Design review: a nanobody against a DUF4160 domain-containing protein

The target is a DUF4160 domain-containing protein from Phycisphaerae, and both chains are numbered sequentially from their first residue.

Target sequence: MPVVFRVGSLVFYFYSNEGNEPPHIHVRKGKGENESVGKWWLADGSSVFAEGFTNAELRTIRSTVLTRRQELIDAWNTHFSN

Starting nanobody sequence: QVQLVESGGGVVQPGRSLRLSCAASGSTSYLEDTGWYRQAPGKQRELVASIYGSRRYKNYADSVKGRFTISRDNSKNTMYLQMNSLKPEDTAVYYCYAVYDFNDDPLSVVLETYWGQGTQVTVSS

Predicted structure:
């Protein structure tokens, strides 16, 4: 189950098993009822949803996804494609 | 460790409603993601609806928006899919799924995905 990487308290990760969807990454801060959580498409860095993050955290997440997009797409393909 | 049991499928006429249920039992933990996929014969499995995180963000496939409603009763560990205005193209086997995080460390994840066995929904006259 890969945590792909962390930026401070932000955890970027893939699910272990998924149905068919375009490449994306999950981001979480904290765990449980007070968690912040969201899902971003790797193609363009747009969010599917984002709950509980500050505006600064959202900027960090978007910048990270866009800056490291190819690295994240490669990791996605390795993780889900064999 | 976790078992998901679907119920509520059946055969109905176009325009009618069905309500699917998915009950979770066993050694559950923090529920990160739960929802429904469906698969029609000869087609790829597609996401229908999901509930993410403790804030319960709900996501729907475009083909079902406005007709289907996903919900969860945390006290019963049961998730529901209310399917209104059913169309023949909704005919499929519907599978519930749940993704649990079995790690309490907020800087780590140990995710496990569980699937139900599926329930058939058939919409025809």
């Amino acid at each position: 189950m890969p945590v792909v990487f962390r930026v401070g308290s932000l955890v970027f990760y893939f699910y272990s098993n998924e149905g068919n969807e375009p490449p994306h990454i999950h981001v979480r801060k904290g765990k449980g009822e007070n968690e912040s959580v969201g899902k971003w498409w790797l193609a363009d860095g747009s969010s599917v949803f984002a709950e509980g993050f500050t505006n600064a955290e959202l900027r960090t997440i978007r910048s990270t996804v866009l800056t490291r997009r190819q690295e994240l797409i490669d990791a996605w393909n390795t993780h889900f494609s064999n | 460790q976790v078992q998901l049991v679907e119920s509520g499928g059946g055969v109905v006429q176009p325009g009618r409603s069905l309500r699917l249920s998915c009950a979770a039992s066993g050694s559950t933990s923090y529920l990160e993601d739960t929802g429904w996929y469906r698969q029609a014969p000869g087609k790829q499995r597609e996401l229908v609806a999901s509930i993410y995180g403790s804030r319960r963000y709900k996501n729907y496939a475009d083909s079902v928006k406005g007709r289907f409603t996903i919900s969860r009763d945390n006290s019963k560990n049961t998730m529901y899919l209310q399917m209104n205005s059913l169309k023949p193209e909704d005919t499929a086997v519907y599978y519930c799924y749940a993704v649990y995080d079995f790690n309490d460390d907020p800087l780590s994840v140990v995710l496990e995905t569980y699937w139900g066995q599926g329930t058939q929904v058939t919409v025809s006259s």

All structures and binding outcomes below come from computation; none has been measured in an experiment.

Trial 1. The mutation is D to A at position 33, in CDR1. The interface with the target after this change is predicted to be far more stable than the starting design's, so A33 is carried forward. D33 sits against the ring of the target's Y15, and A33 still does. Around it, the binder's Y37 gains hydrogen bonds to the side chain and backbone of the target's N17, and the binder's Y52 gains one to E18, while the binder's E32 loses its hydrogen bond to Y13. A likely reason is that a small apolar side chain suits an aromatic neighbor better than a charged one with no opposite charge to pair with.

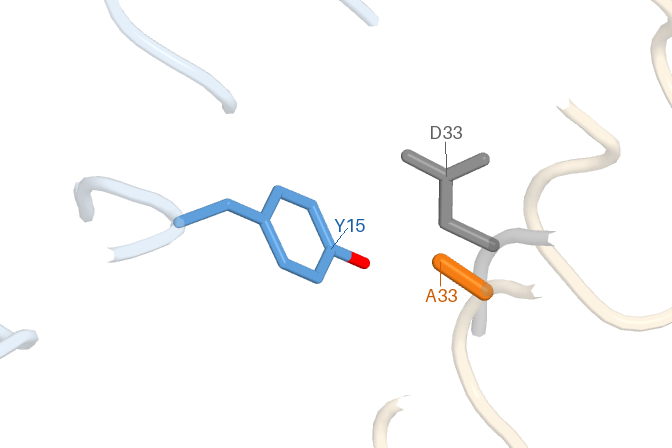
Close-up of D33A beside the target's Y15, with the old side chain in gray, the new one in orange and the target in blue. Here and below, any dashes link polar atoms that lie close in one sampled model; some don't hold up in repeat predictions, and the text doesn't count them.

Trial 2. The mutation is Y to N at position 52, in CDR2. Computed for this change: much weaker binding to the target than the current lead, which stays as it was. In the lead, Y52 lies against the target's Y15, E18, H26 and F49 and hydrogen-bonds to E18. With N52 the model no longer settles on a reliable placement, so there are no new contacts to read. Asparagine is polar but much smaller and lacks an aromatic ring, so it probably cannot fill the space among those four residues.

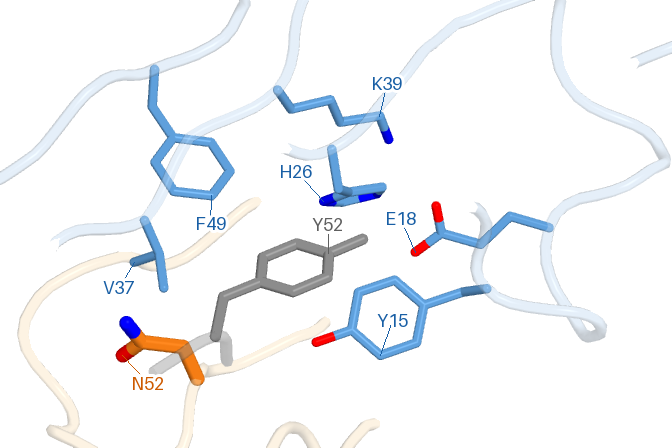
Close-up of Y52N, laid onto the earlier design's pose, with the target's Y15, E18, H26, V37, K39 and F49.

Trial 3. The mutation is Y to A, again at position 52. Assuming the binder acquires it, the complex with the target is predicted to be far less stable than the current lead, which is kept. The same contacts are at stake: the tyrosine's packing against the target's Y15, E18, H26 and F49, and its hydrogen bond to E18. Once more the placement becomes unreliable. Alanine is apolar where asparagine is polar, yet both fail, which suggests that what this pocket misses is the large aromatic side chain.

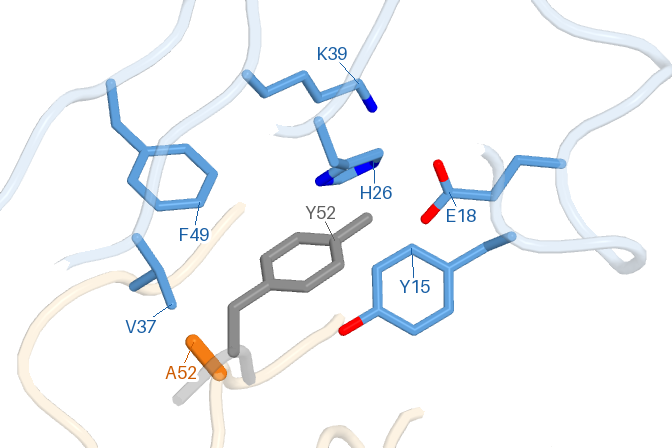
Close-up of Y52A, laid onto the earlier design's pose, with the target's Y15, E18, H26, V37, K39 and F49.

Trial 4. The mutation is P to G at position 106, in CDR3. Predicted consequence: weakened binding relative to the current lead, which does not change. P106 rests on the target's G30, whereas G106 has no lasting contact with the target. The neighboring L107 of the binder also shifts, giving up its packing on the target's S9 and taking up R6 instead. Glycine has no side chain with which to cover G30, and that lost surface may account for the result.

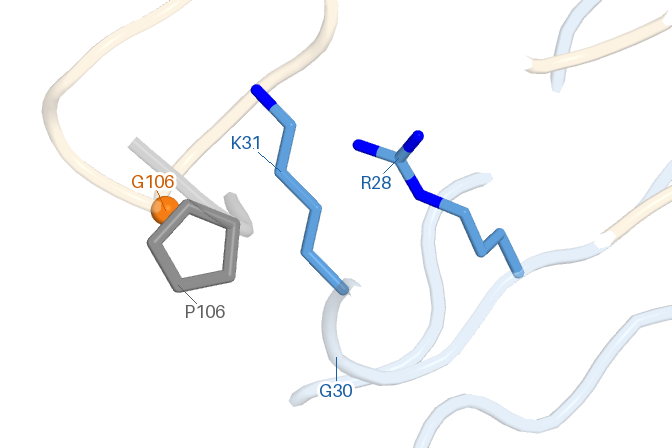
Close-up of P106G, with the target's R28, G30 and K31.

Trial 5. Two mutations come together: A to E at position 33 and P to D at position 106. The interface with the target after both is predicted to be far less stable than the current lead's, and neither is kept. E33 still touches the target's Y15, and D106 still touches G30. The binder's Y30 gains a hydrogen bond to E35, E32 one to Y13, and Y37 one to the backbone of G19. E32 also moves away from the like-charged E35. Against this, the binder's Y52 loses its hydrogen bond to E18, and S54 loses its bond to the backbone of E33. The return of an acid beside Y15 may be part of the cost, as the first trial would suggest, but the pair cannot be separated.

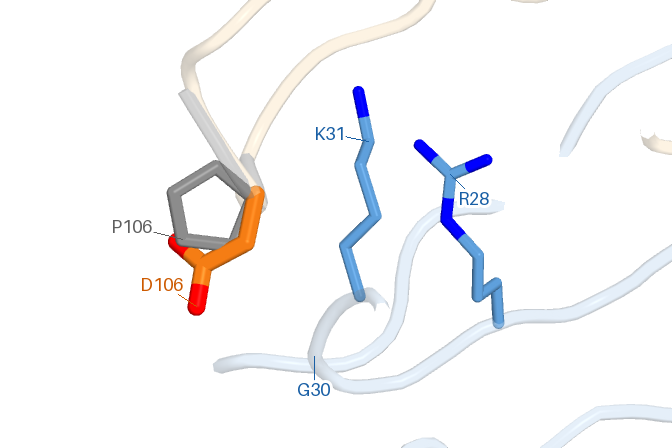
Close-up of P106D, with the target's R28, G30 and K31.

Trial 6. The mutation is F to D at position 102, in CDR3. Computed for this change: weaker binding to the target than the current lead, which stands. F102 makes only marginal contact with the target's K31, and D102 makes none that lasts, despite its opposite charge. Nearby, the backbone hydrogen bond to K31 passes from the binder's D101 to its D105, and Y30 gains packing on G32. These contacts do not clearly explain the loss.

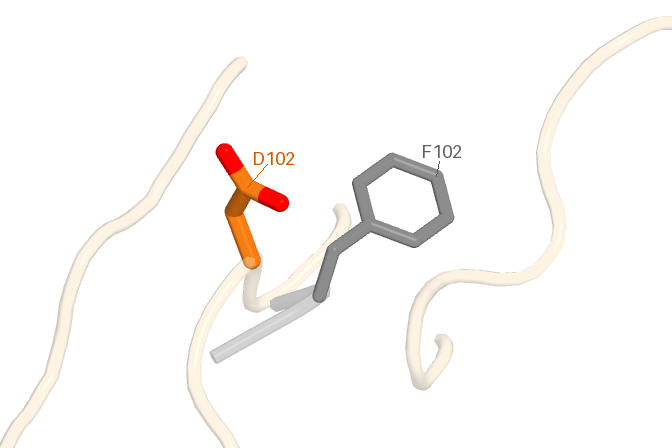
Close-up of F102D, where no target residue is close enough to be drawn.

Trial 7. Two mutations come together: E to S at position 32, in CDR1, and V to T at position 99, in CDR3. Assuming the binder acquires both, the complex with the target is predicted to be more stable than the current lead, so S32 and T99 are carried forward. E32 forms a salt bridge with the target's R28 but also sits near the like-charged E35; S32 instead hydrogen-bonds to Y15. T99 packs on Y15 just as V99 did. The binder's Y30 now packs on G32 and E35 and hydrogen-bonds to E35, while S54 loses its contacts with E33 and V109 its packing on V11. Relief from the repulsion at E35 may outweigh the lost salt bridge, though the two mutations were not tested apart.

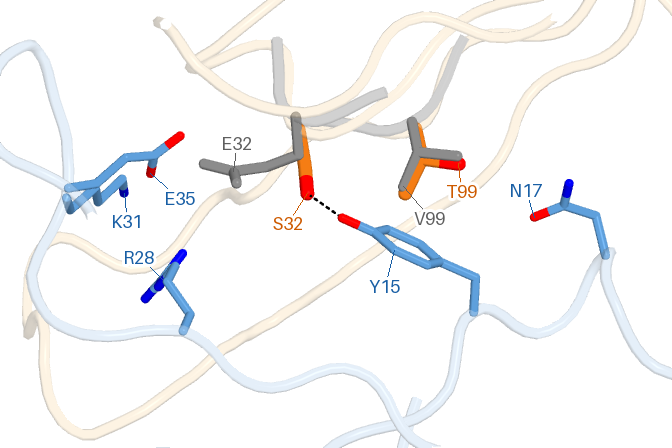
Close-up of E32S and V99T, with the target's Y15, N17, R28, K31 and E35.

Trial 8. Two mutations come together: Y to K at position 30, in CDR1, and Y to H at position 97, in CDR3. Predicted consequence: weakened binding, so the current lead keeps both tyrosines. Y30 packs on the target's K31, G32 and E35 and hydrogen-bonds to E35. K30 holds on to G32 and forms a salt bridge with E35, but its packing on K31 is gone. Y97 packs on N17, a contact that H97 scarcely maintains. The binder's D105 and S108 gain backbone hydrogen bonds to K31, while D101 no longer packs on it. The lost aromatic surface probably costs more than the new charge pair returns, but the share of each mutation is unknown.

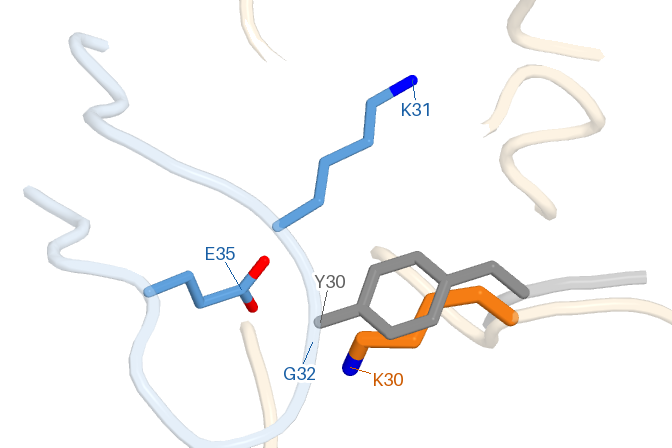
Close-up of Y30K, with the target's K31, G32 and E35.

Trial 9. The mutation is N to S at position 103, in CDR3. The interface with the target after this change is predicted to be more stable than the current lead's, and S103 is carried forward. N103 meets the target through a backbone hydrogen bond to K31, and S103 makes the same one. No other contact changes, so the gain has no visible source at the interface. Serine's smaller side chain may simply be easier to accommodate here.

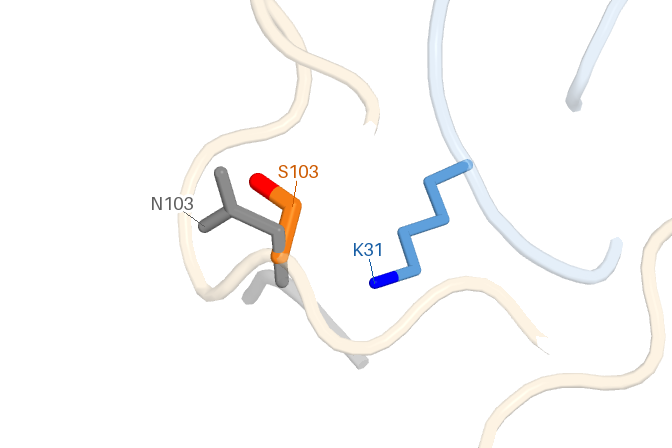
Close-up of N103S, with the target's K31.

Trial 10. Two mutations come together: S to R at position 32 and Y to W at position 57, in CDR2. Computed for the pair: much weaker binding to the target than the current lead, which is retained. S32 packs on the target's Y15 and hydrogen-bonds to it through both side chain and backbone. R32 gives that up for a salt bridge with E35 and lies close to the like-charged R28. Y57 packs on F49 and E51, whereas W57 packs on V48 and F49. The binder's Y30 also loses its packing on K31 and G32 and its hydrogen bond to E35. Repulsion from R28 is a plausible contributor, but W57 may share the blame.

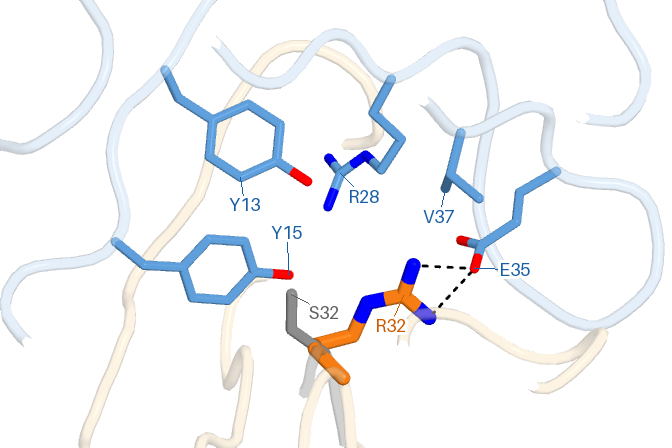
Close-up of S32R, with the target's Y13, Y15, R28, E35 and V37.

Trial 11. The mutation is T to S at position 34, in CDR1. Assuming the binder acquires it, the complex with the target is predicted to be about as stable as before, and the current lead keeps T34. Neither side chain has a lasting contact with the target. Trading one small hydroxyl-bearing residue for another away from the interface would be expected to matter little.

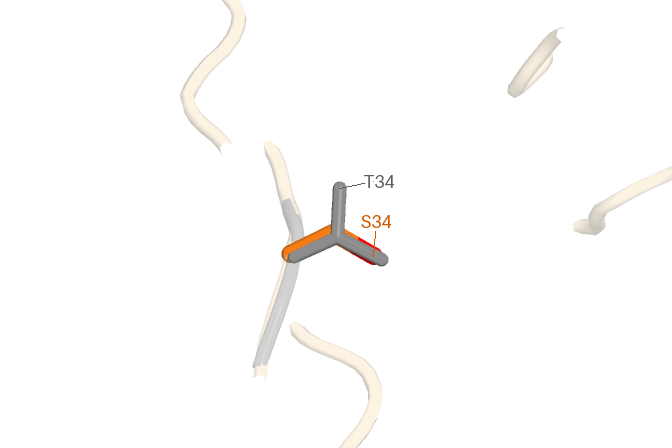
Close-up of T34S, where no target residue is close enough to be drawn.

Trial 12. The mutation is S to E at position 108, in CDR3. Predicted consequence: essentially preserved binding, with S108 staying in the current lead. The contact here is a backbone hydrogen bond to the target's R28, and it is present with either residue. Because the side chain takes no part in that bond, its identity probably counts for little.

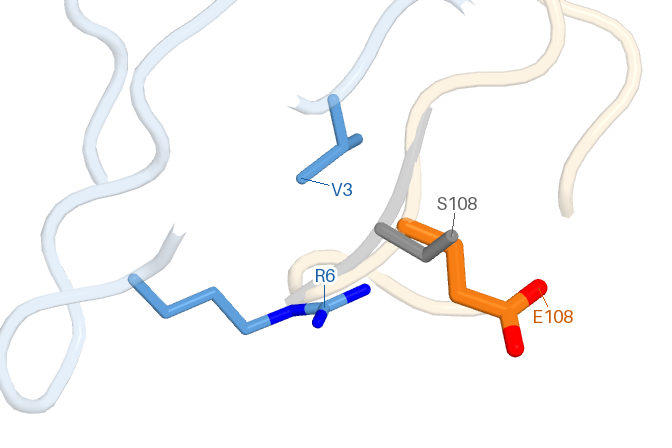
Close-up of S108E, with the target's V3 and R6.

Trial 13. The mutation is R to S at position 56, in CDR2. The interface with the target after this change is predicted to be about as stable as before, and the current lead keeps R56. Neither residue has a lasting contact with the target, which fits the flat result. The binder's L111 gains packing on P2, with no evident benefit.

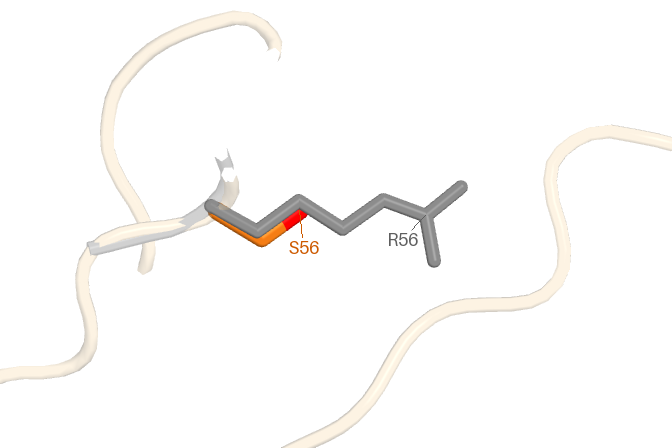
Close-up of R56S, where no target residue is close enough to be drawn.

Trial 14. The mutation is G to Y at position 53, in CDR2. Computed for this change: weaker binding to the target than the current lead, which keeps G53. The glycine only grazes the target's E35 and V37, and Y53 finds no stable contact of its own. Meanwhile the binder's S54 loses its side-chain hydrogen bond to the backbone of G32 and its backbone hydrogen bond to E35, and Y57 loses its packing on E51. The bulk of tyrosine probably disturbs these neighbors.

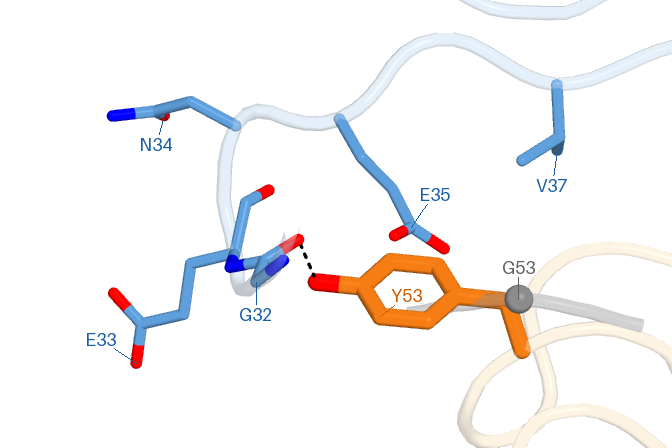
Close-up of G53Y, with the target's G32, E33, N34, E35 and V37.

Trial 15. The mutation is T to L at position 28, in CDR1. Assuming the binder acquires it, the complex with the target is predicted to be about as stable as before, and T28 stays in the current lead. Neither the polar threonine nor the greasy leucine has a lasting contact with the target, so the indifference is unsurprising.

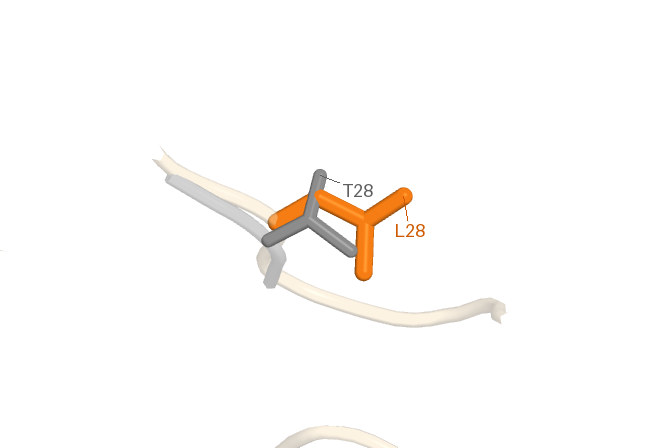
Close-up of T28L, where no target residue is close enough to be drawn.

Trial 16. The mutation is D to E at position 101, in CDR3. Predicted consequence: weakened binding, so the current lead keeps D101. Both acids form salt bridges with the target's R28 and K31 and pack on K31. The binder's S54 even gains contacts with E33, and D105 a backbone hydrogen bond to K31. The contacts therefore do not explain the loss; the extra length of glutamate may fit less well.

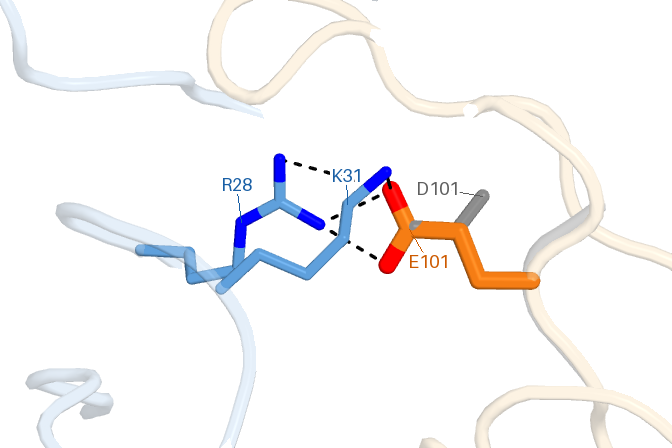
Close-up of D101E, with the target's R28 and K31.

Trial 17. Two mutations come together: T to S at position 34 and S to E at position 108. The interface with the target after both is predicted to be about as stable as before, and neither is adopted. Position 34 still has no lasting contact. E108 keeps the backbone hydrogen bond to the target's R28 and now adds a salt bridge with R6, yet no gain is predicted. That salt bridge may be too exposed to water to add much.

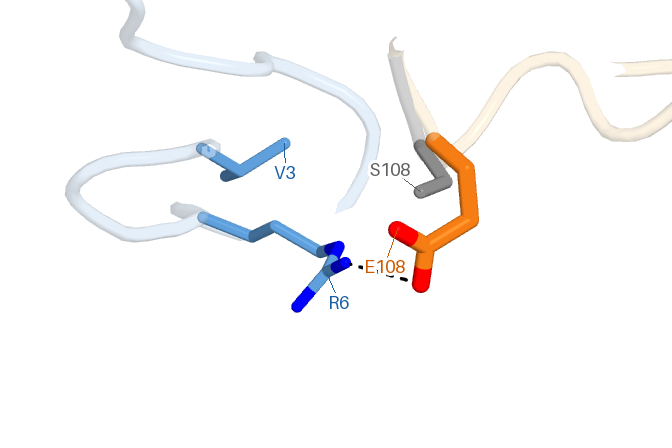
Close-up of S108E from the paired change, with the target's V3 and R6.

The best design overall is the one reached in trial 9, carrying D33A, E32S, V99T and N103S. Its binding is predicted to be far stronger than the starting design's.

Final nanobody sequence: QVQLVESGGGVVQPGRSLRLSCAASGSTSYLSATGWYRQAPGKQRELVASIYGSRRYKNYADSVKGRFTISRDNSKNTMYLQMNSLKPEDTAVYYCYATYDFSDDPLSVVLETYWGQGTQVTVSS

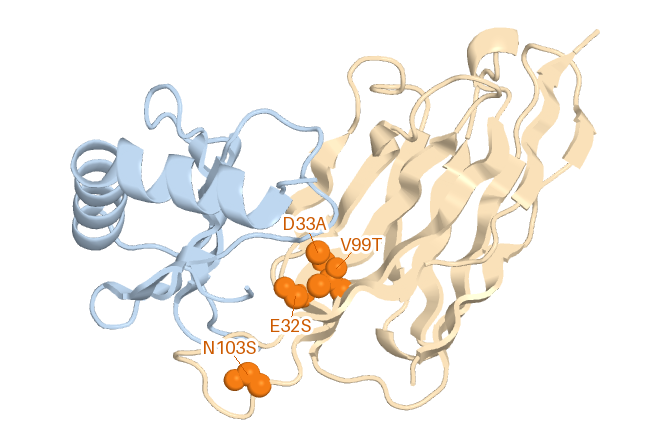
The whole final complex, with the target in pale blue, the binder in pale orange and the side chains that differ from the start as orange spheres.

What this target wants, as far as the predictions go, is an aromatic anchor surrounded by small, well-chosen neighbors. The clearest requirement is tyrosine at binder position 52, amid the target's Y15, E18, H26 and F49; neither a small polar nor a small apolar replacement is predicted to serve. At position 33, beside Y15, the predictions favor alanine over aspartate, and the poor result with glutamate agrees, though it came with a second change. At position 32 they lean toward serine, which bonds to Y15, over glutamate or arginine, but both comparisons involved paired mutations. Tyrosines at 30, 57 and 97 also look worth keeping, with the same reservation.

In CDR3, the predictions favor aspartate at 101, facing R28 and K31; the longer glutamate does worse despite matching contacts. Proline at 106 is favored over glycine for covering G30, and serine at 103 over asparagine, for reasons the contacts do not show. Phenylalanine at 102 is preferred to aspartate, although it hardly meets the target. Threonine at 99 is compatible with the best design, but its own contribution is unknown.

Things to avoid are an unpaired acid against Y15, bulk at position 53 that disturbs S54, and the assumption that any new salt bridge will pay for itself: those gained at 30, 32 and 108 brought no predicted improvement. Positions 28, 34, 56 and 108 tolerated the changes tried, so they offer room for adjustment more than a route to tighter binding.